A tyrosine in a loop of a bacterial DUF5678 domain-containing protein stands out at this target site, where several side chains of a nanobody gather around it. Every structure and change in binding described here is predicted by computer, not measured.

Target sequence: MQTMSMSSDFDLTAFAEKAERIYAERYKADFEKLYHGKIVAIEPESGECFLGDSKMAAAISAKKRFPGGVFHFIRVGHQAMYKRR

Starting nanobody: EVQLVESGGGLVQTGGSLRLSCTASGSTFSNLIMGWYRQVPGTQYELVAGIPPLGSTVFEDSVKGRFTISRDNAKNTLYLQMNSLKPEDTGMYYCAGINQTTGKTSWGQGTQVTVSS

Predicted structure:
């Protein structure tokens, strides 16, 4: 009947949402203050972050720590909504 | 818990150099994204330079080519070499570390750098 996995591979949206939650809870306030405009990679299973001047730099650092890992990338502090008021 | 103490600030003339040190006590220095930040009293902090445990250093554009950041994990010490100093580099310089797993931030007390014309 159903040929696709409905468990692990299906959860790519959940992966990104988990990484965004970790970023918001642990890192966002301080990174926006201290590293505005830089790139952060999040590894969601460990919660570890990896800072870089570019997505490539952050990815290289993340892969050194987690060679087979999958990462979510965030640009610090570029939200249009907070520019108002 | 990490405690950070800066040293090496002082008065210097334009074009001069200073070297700042930041010594950490406690565990986990090697897990910290370390950085230098500066502030004129009553203003917001400005990034000077950051150095993660792995990967490339980051710099504020105004100090690129003049400042160098380094770390010695065996001595739990962060350094900032400041060359070609300008009056606009004047401020209180703080070191800070962000734990790259927990996000916990620790700050030093600061060291004053004053660059005269």
């Amino acid at each position: 009947m159903q040929t696709m996995s409905m468990s692990s591979d299906f959860d790519l949206t959940a992966f990104a949402e988990k990484a965004e939650r970790i970023y918001a809870e642990r890192y966002k306030a301080d990174f926006e203050k201290l590293y505005h405009g830089k790139i952060v990679a999040i590894e969601p299973e460990s919660g570890e972050c990896f800072l870089g001047d570019s997505k490539m730099a952050a990815a290289i650092s993340a892969k050194k720590r987690f060679p087979g890992g999958v990462f979510h990338f965030i640009r610090v502090g570029h939200q249009a909504m907070y520019k108002r008021r | 818990e990490v405690q950070l103490v800066e040293s090496g600030g002082g008065l210097v003339q334009t074009g001069g150099s200073l070297r700042l040190s930041c010594t950490a006590s406690g565990s986990t220095f090697s897990n910290l994204i370390m950085g230098w930040y500066r502030q004129v009293p009553g203003t917001q902090y400005e990034l000077v330079a950051g150095i993660p445990p792995l990967g490339s250093t980051v710099f504020e554009d105004s100090v690129k080519g003049r400042f160098t950041i380094s770390r010695d994990n065996a001595k739990n010490t962060l350094y900032l070499q400041m060359n070609s100093l300008k009056p606009e580099d004047t401020g209180m310089y703080y070191c800070a570390g962000i734990n790259q797993t927990t996000g916990k931030t620790s700050w030093g007390q600061g060291t004053q750098v004053t660059v005269s014309s």

Numbering is sequential along each chain, without an antibody scheme. The tyrosine is the target's Tyr35, which forms a hydrophobic patch with Phe31, Leu34 and Leu51. The binder meets the site with its framework and its CDR1, CDR2 and CDR3 loops. Each design edits the current lead, initially the starting nanobody, and edits carry forward only where stated.

## Thr102 to Ser

Binder Thr102, in CDR3, only grazes target Arg26 and Tyr27, so what happens when it becomes Ser? The edit is expected to hurt. Serine keeps the same faint contacts, which leaves the loss unexplained.

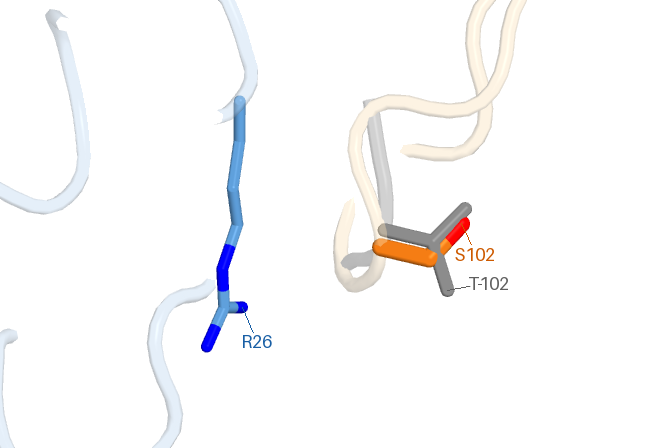
Binder Thr102 to Ser is shown near target Arg26, with the old side chain gray, the new one orange and the target blue. These views use one predicted model apiece and draw its polar contacts as dashes; the text follows the consensus of the predictions, so the two can differ.

## Asn99 to Ile

How does Ile fare in place of binder Asn99, a CDR3 residue brushing target Tyr27? It comes out far behind in the prediction, with no reliable bound structure. Asparagine may support the loop's shape.

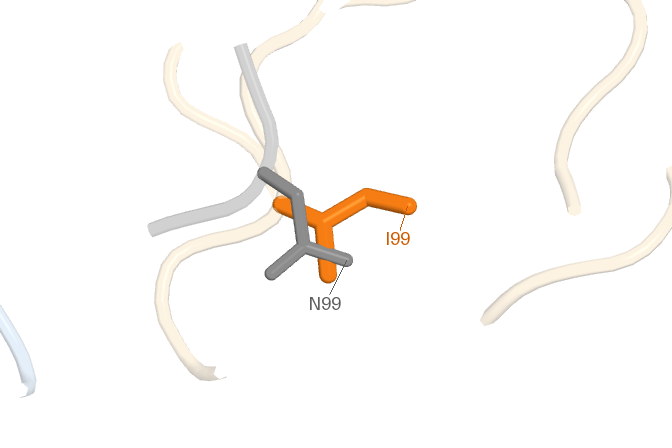
Binder Asn99 to Ile is shown, with no target residue close enough to draw.

## Gln100 to Thr

Binder Gln100, in CDR3, hydrogen-bonds through its backbone to target Tyr27 and the backbone of Cys49. What does Thr do here? Predicted binding stays about the same. Threonine adds packing against Cys49 and keeps both bonds, probably because neither uses its side chain.

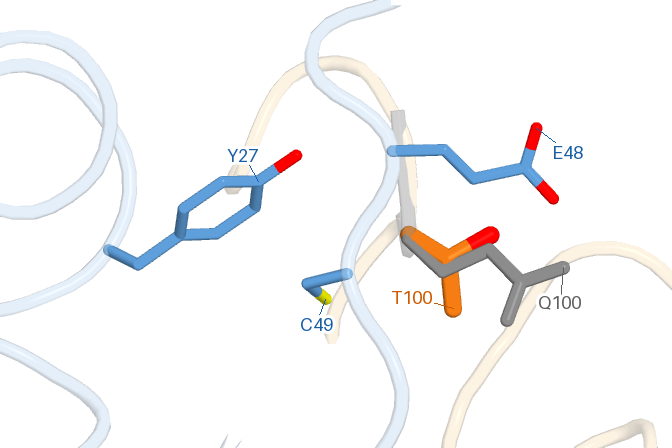
Binder Gln100 to Thr is shown with target Tyr27, Glu48 and Cys49.

## Ile33 to Val, Thr101 to Asn

Binder Ile33, in CDR1, rests on target Phe31, Tyr35 and Leu51. Binder Thr101, in CDR3, touches target Glu48 and makes backbone hydrogen bonds to Arg26 and Tyr27. What if they become Val and Asn? The design is far less likely to bind, by the model, and has no dependable placement. Valine may underfill the hydrophobic patch, though either edit could be responsible.

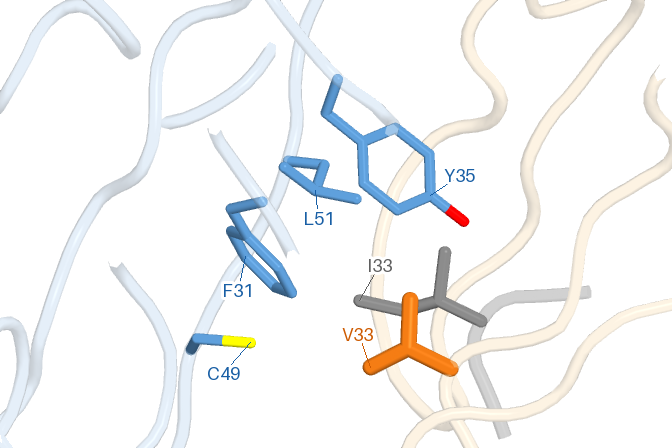
Binder Ile33 to Val is shown with target Phe31, Tyr35 and Leu51.

## Ile33 to Thr

What if binder Ile33 alone becomes Thr, against those same three target residues? This is expected to be a much weaker binder, and the model cannot position it confidently. A smaller, polar side chain probably suits the oily surface poorly.

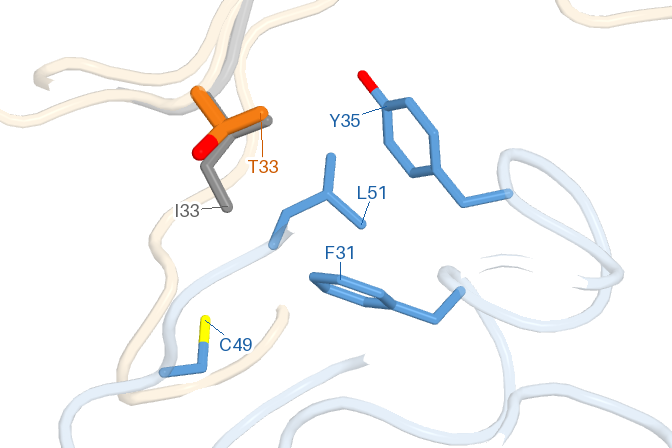
Binder Ile33 to Thr is overlaid on the lead's pose beside target Phe31, Tyr35 and Leu51.

## Ile33 to Met, Gly103 to Asp

Binder Ile33 becomes Met on that patch, while CDR3's Gly103, which skims target Arg26, Tyr27 and Asp30, becomes Asp. How does the pair do? It comes out far behind in the prediction, without a trustworthy complex. Methionine may fit less snugly, or aspartate may repel Asp30.

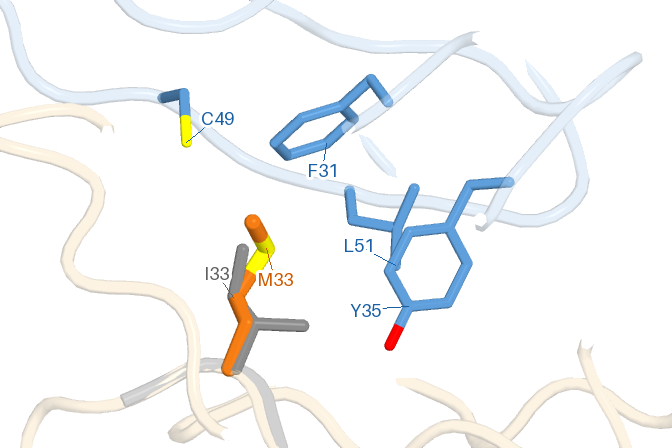
Binder Ile33 to Met is overlaid on the lead's pose beside target Phe31, Tyr35 and Leu51.

## Val58 to Ile

Binder Val58, in CDR2, lies against target Tyr35, Leu51, Gly52 and Asp53. What does Ile, one carbon larger, do? It is expected to help, and this design becomes the current lead. Ile58 trades Tyr35 for target Lys38 and keeps the other contacts, so its extra reach may fill this space better.

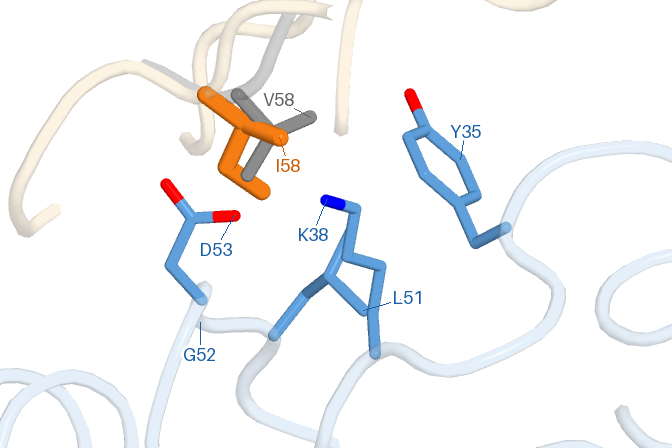
Binder Val58 to Ile is shown with target Tyr35, Lys38, Leu51 and Asp53.

## Ile33 to Val, Gln100 to Asp

Binder Ile33 now rests on target Tyr35 and Leu51, and binder Gln100 retains its backbone bonds to target Tyr27 and Cys49. What follows when they become Val and Asp? The design is expected to be a far weaker binder, and no convincing complex emerges. Both designs containing Val33 fare badly, which casts suspicion on it without isolating it.

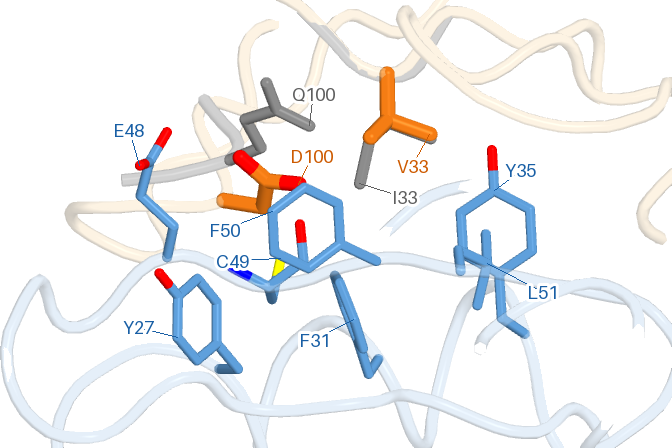
Binder Ile33 to Val and Gln100 to Asp are overlaid on the lead's pose near target Tyr27, Tyr35, Cys49 and Leu51.

## Ile98 to Trp

Binder Ile98, in CDR3, nestles against target Phe31, Leu34 and Tyr35. How does Trp compare? It is expected to hurt greatly, leaving the bound arrangement uncertain. The double ring is probably too bulky for this space.

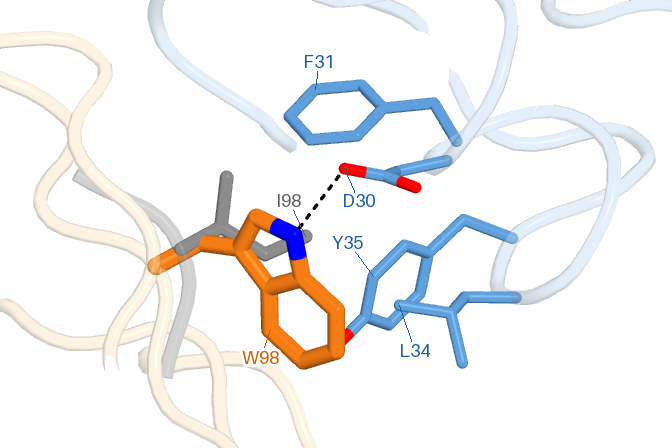
Binder Ile98 to Trp is shown with target Phe31, Leu34 and Tyr35.

## Pro52 to Thr, Leu54 to Gly

In the binder's CDR2, Pro52 grazes target Leu51, while Leu54 leans on target Lys64 and Arg65 and makes a backbone hydrogen bond to Ser61. What if they become Thr and Gly? Binding is far less likely, by the model, which finds no secure fit. Losing a proline and gaining a glycine could both loosen the loop, and leucine's packing surface is also removed.

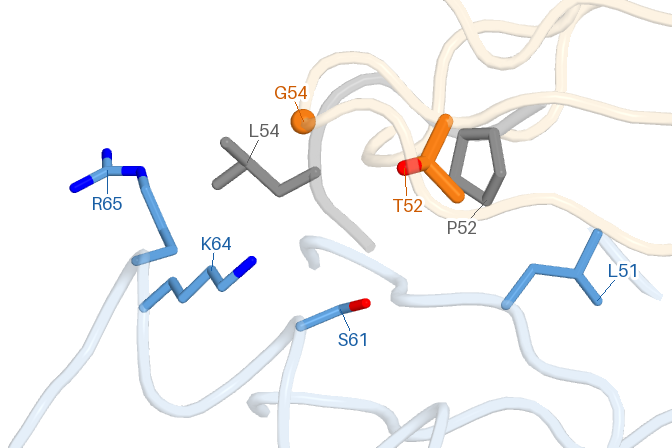
Binder Pro52 to Thr and Leu54 to Gly are overlaid on the lead's pose near target Leu51, Ser61, Lys64 and Arg65.

## Gly35 to Arg, Gly50 to Leu

Binder Gly35 in CDR1 and Gly50 in CDR2 each lightly touch target Tyr35. What do Arg and Leu do in their places? The design falls far behind in the prediction and cannot be placed reliably. The added side chains may take room that the tyrosine needs.

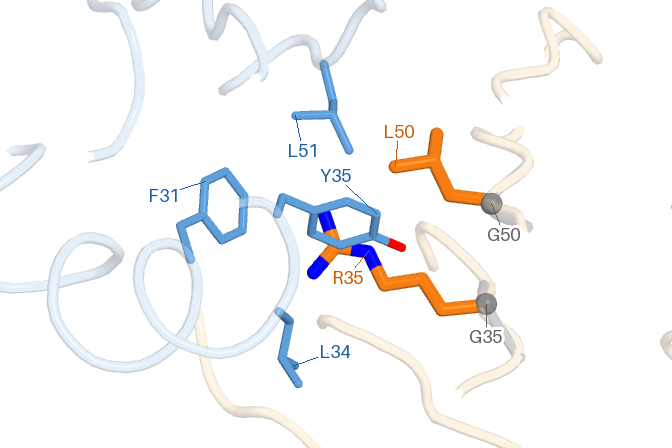
Binder Gly35 to Arg and Gly50 to Leu are overlaid on the lead's pose near target Phe31, Leu34, Tyr35 and Leu51.

## Thr102 to Ser, with Ile58

Binder Thr102 still skims target Arg26 and Tyr27, so how does Ser fare in the current lead? This time it comes out about level in the prediction. The contacts are again unchanged and do not explain why the two outcomes differ.

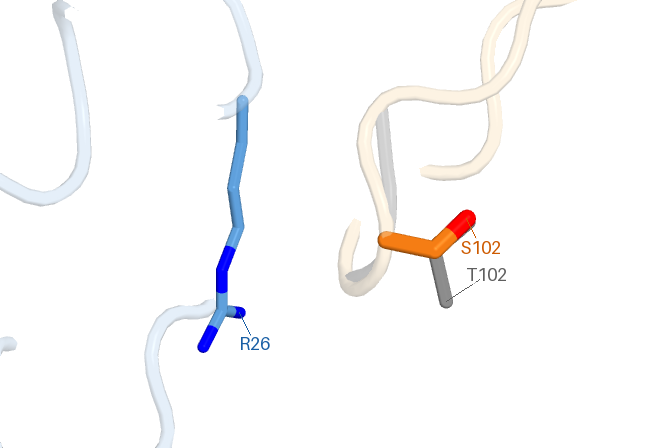
Binder Thr102 to Ser is shown near target Arg26.

## Phe59 to Leu, Gln100 to Thr

Binder Phe59, in CDR2, brushes target Lys38 and Asp53, while binder Gln100 bonds through its backbone to target Tyr27 and Cys49. What if they become Leu and Thr? The design is expected to be a stronger binder and becomes the current lead, keeping Ile58.

Leu59 has no lasting target contact, while Thr100 preserves both bonds and packs against Cys49. Elsewhere, binder Glu60 gains a salt bridge to target Lys38, and binder Leu54 settles against target Ser61. Thr100 alone makes little difference in the starting design, so Leu59 may help by letting its neighbours shift, but it is never tested alone.

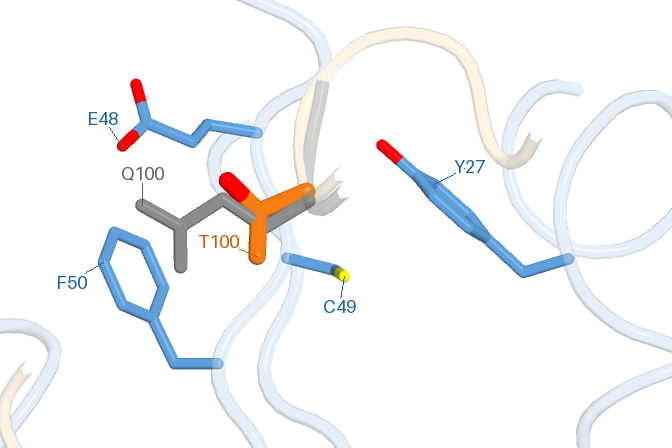
Binder Gln100 to Thr is shown with target Tyr27, Glu48, Cys49 and Phe50.

## Ile98 to Phe

How does Phe serve in place of binder Ile98, against target Phe31, Leu34 and Tyr35? The design is much less likely to bind, by the model, and its interface is unresolved. As with tryptophan, an aromatic ring probably crowds the patch.

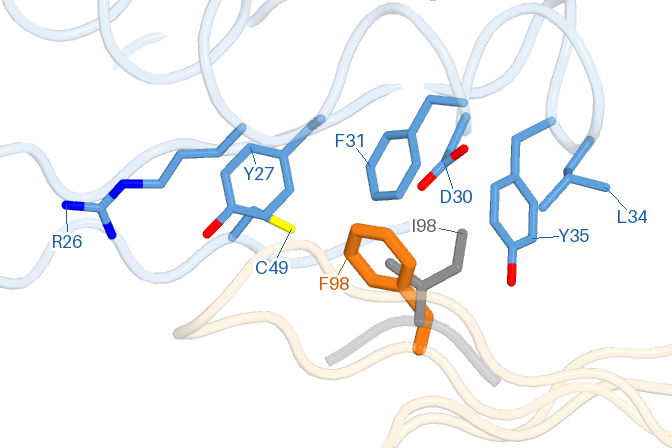
Binder Ile98 to Phe is shown with target Phe31, Leu34 and Tyr35.

## Met34 to Tyr

Binder Met34, in CDR1, has only glancing contact with target Tyr35. What happens when it becomes Tyr? The edit is expected to hurt badly, and no credible complex results. This position usually points into a nanobody's core, so a ring may distort the fold.

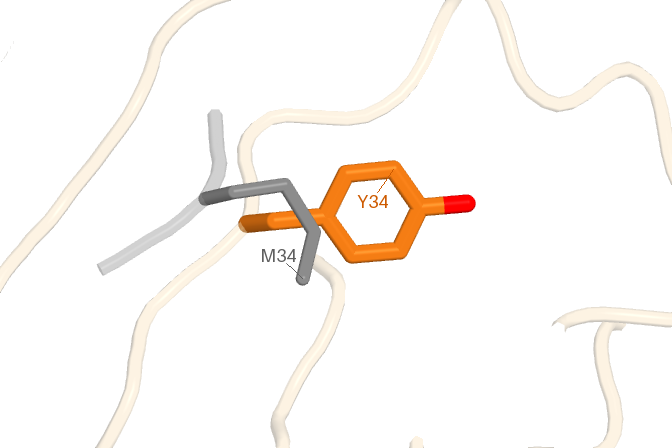
Binder Met34 to Tyr is shown, with no target residue close enough to draw.

## Gly55 to Pro, Thr105 to Ser

Binder Gly55, in CDR2, grazes target Ser61, and binder Thr105, in CDR3, hydrogen-bonds to target Asp30. How do Pro and Ser compare? They come out far behind in the prediction, with no clear docking. Serine retains a hydroxyl, so proline's restricted backbone is the likelier, though unproven, cause.

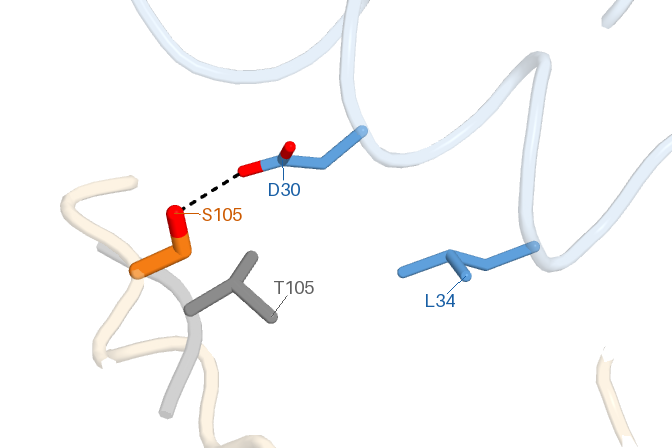
Binder Thr105 to Ser is shown with target Asp30 and Leu34.

## Leu54 to Phe

Binder Leu54 now lies against target Ser61 and Arg65, so what does Phe do there? Predicted binding is about unchanged. Phe54 adds contact with target Lys64 and a backbone hydrogen bond to Ser61, a reminder that extra contacts need not bring a gain.

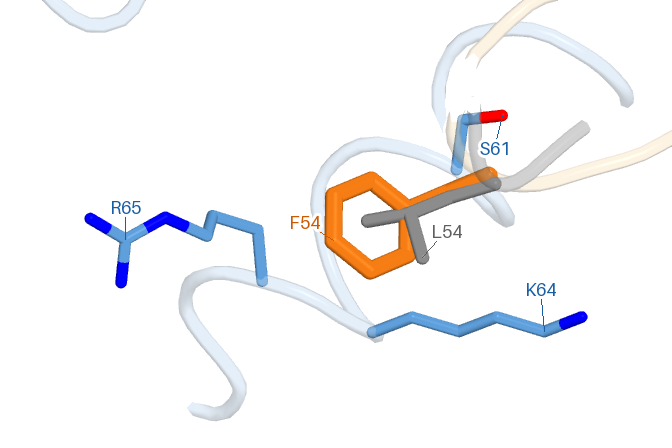
Binder Leu54 to Phe is shown with target Ser61, Lys64 and Arg65.

## Gly35 to Asp

What if binder Gly35, just within reach of target Tyr35, becomes Asp? The design is expected to be a weaker binder. Aspartate touches and hydrogen-bonds to the tyrosine, but binder Tyr37 loses its own bond to it, and binder Ile33 loses its packing against target Phe31 and Tyr35. The new contact seems to displace better ones.

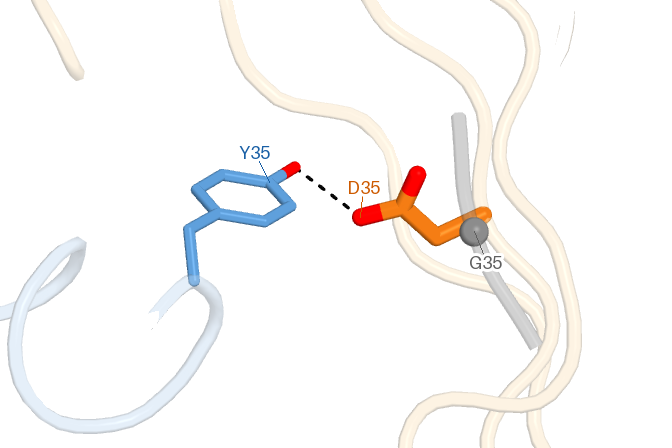
Binder Gly35 to Asp is shown with target Tyr35.

## Leu54 to Trp, Gly55 to Leu

Binder Leu54 rests on target Ser61 and Arg65, and its neighbour Gly55 brushes Ser61. What comes of changing them to Trp and Leu? The pair is expected to hurt severely, and the model settles on no reliable structure. The loop may need glycine's flexibility, or tryptophan may be too large.

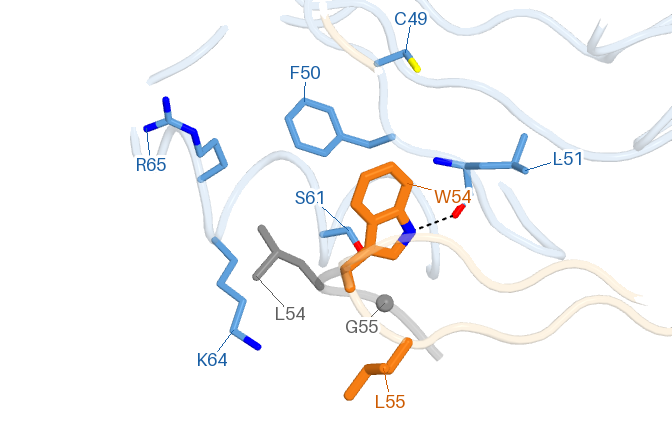
Binder Leu54 to Trp and Gly55 to Leu are overlaid on the lead's pose near target Leu51, Ser61, Lys64 and Arg65.

## What the predictions favor

The best design combines Val58 to Ile, Phe59 to Leu and Gln100 to Thr. It is expected to be a stronger binder than the start, and its interface is modelled with confidence.

Final sequence: EVQLVESGGGLVQTGGSLRLSCTASGSTFSNLIMGWYRQVPGTQYELVAGIPPLGSTILEDSVKGRFTISRDNAKNTLYLQMNSLKPEDTGMYYCAGINTTTGKTSWGQGTQVTVSS

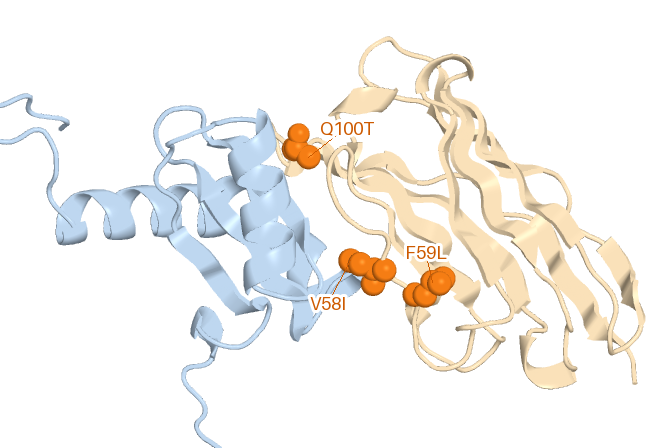
The final complex is shown with the target pale blue, the binder pale orange and the side chains that differ from the start as orange spheres.

The predictions favor a close hydrophobic fit around target Phe31, Leu34, Tyr35 and Leu51. The binder supplies branched isoleucines at 33, 58 and 98, supported by framework Tyr37, Leu47 and Trp107, while Gly35 appears to leave room for the target's tyrosine.

Polar contacts surround this patch. The backbones of binder Thr100 and Thr101 hold target Arg26, Tyr27 and Cys49, binder Thr105 bonds to target Asp30, and binder Glu60 pairs with target Lys38. Binder position 54 accepts either Leu or Phe against target Ser61 and Arg65.

In the binder, the predictions argue against polar Thr at 33, aromatic rings at 34 or 98, Asp at 35 and Ile at 99. Less certainly, since the evidence comes from paired edits, they also favor keeping Gly50, Pro52 and Gly55.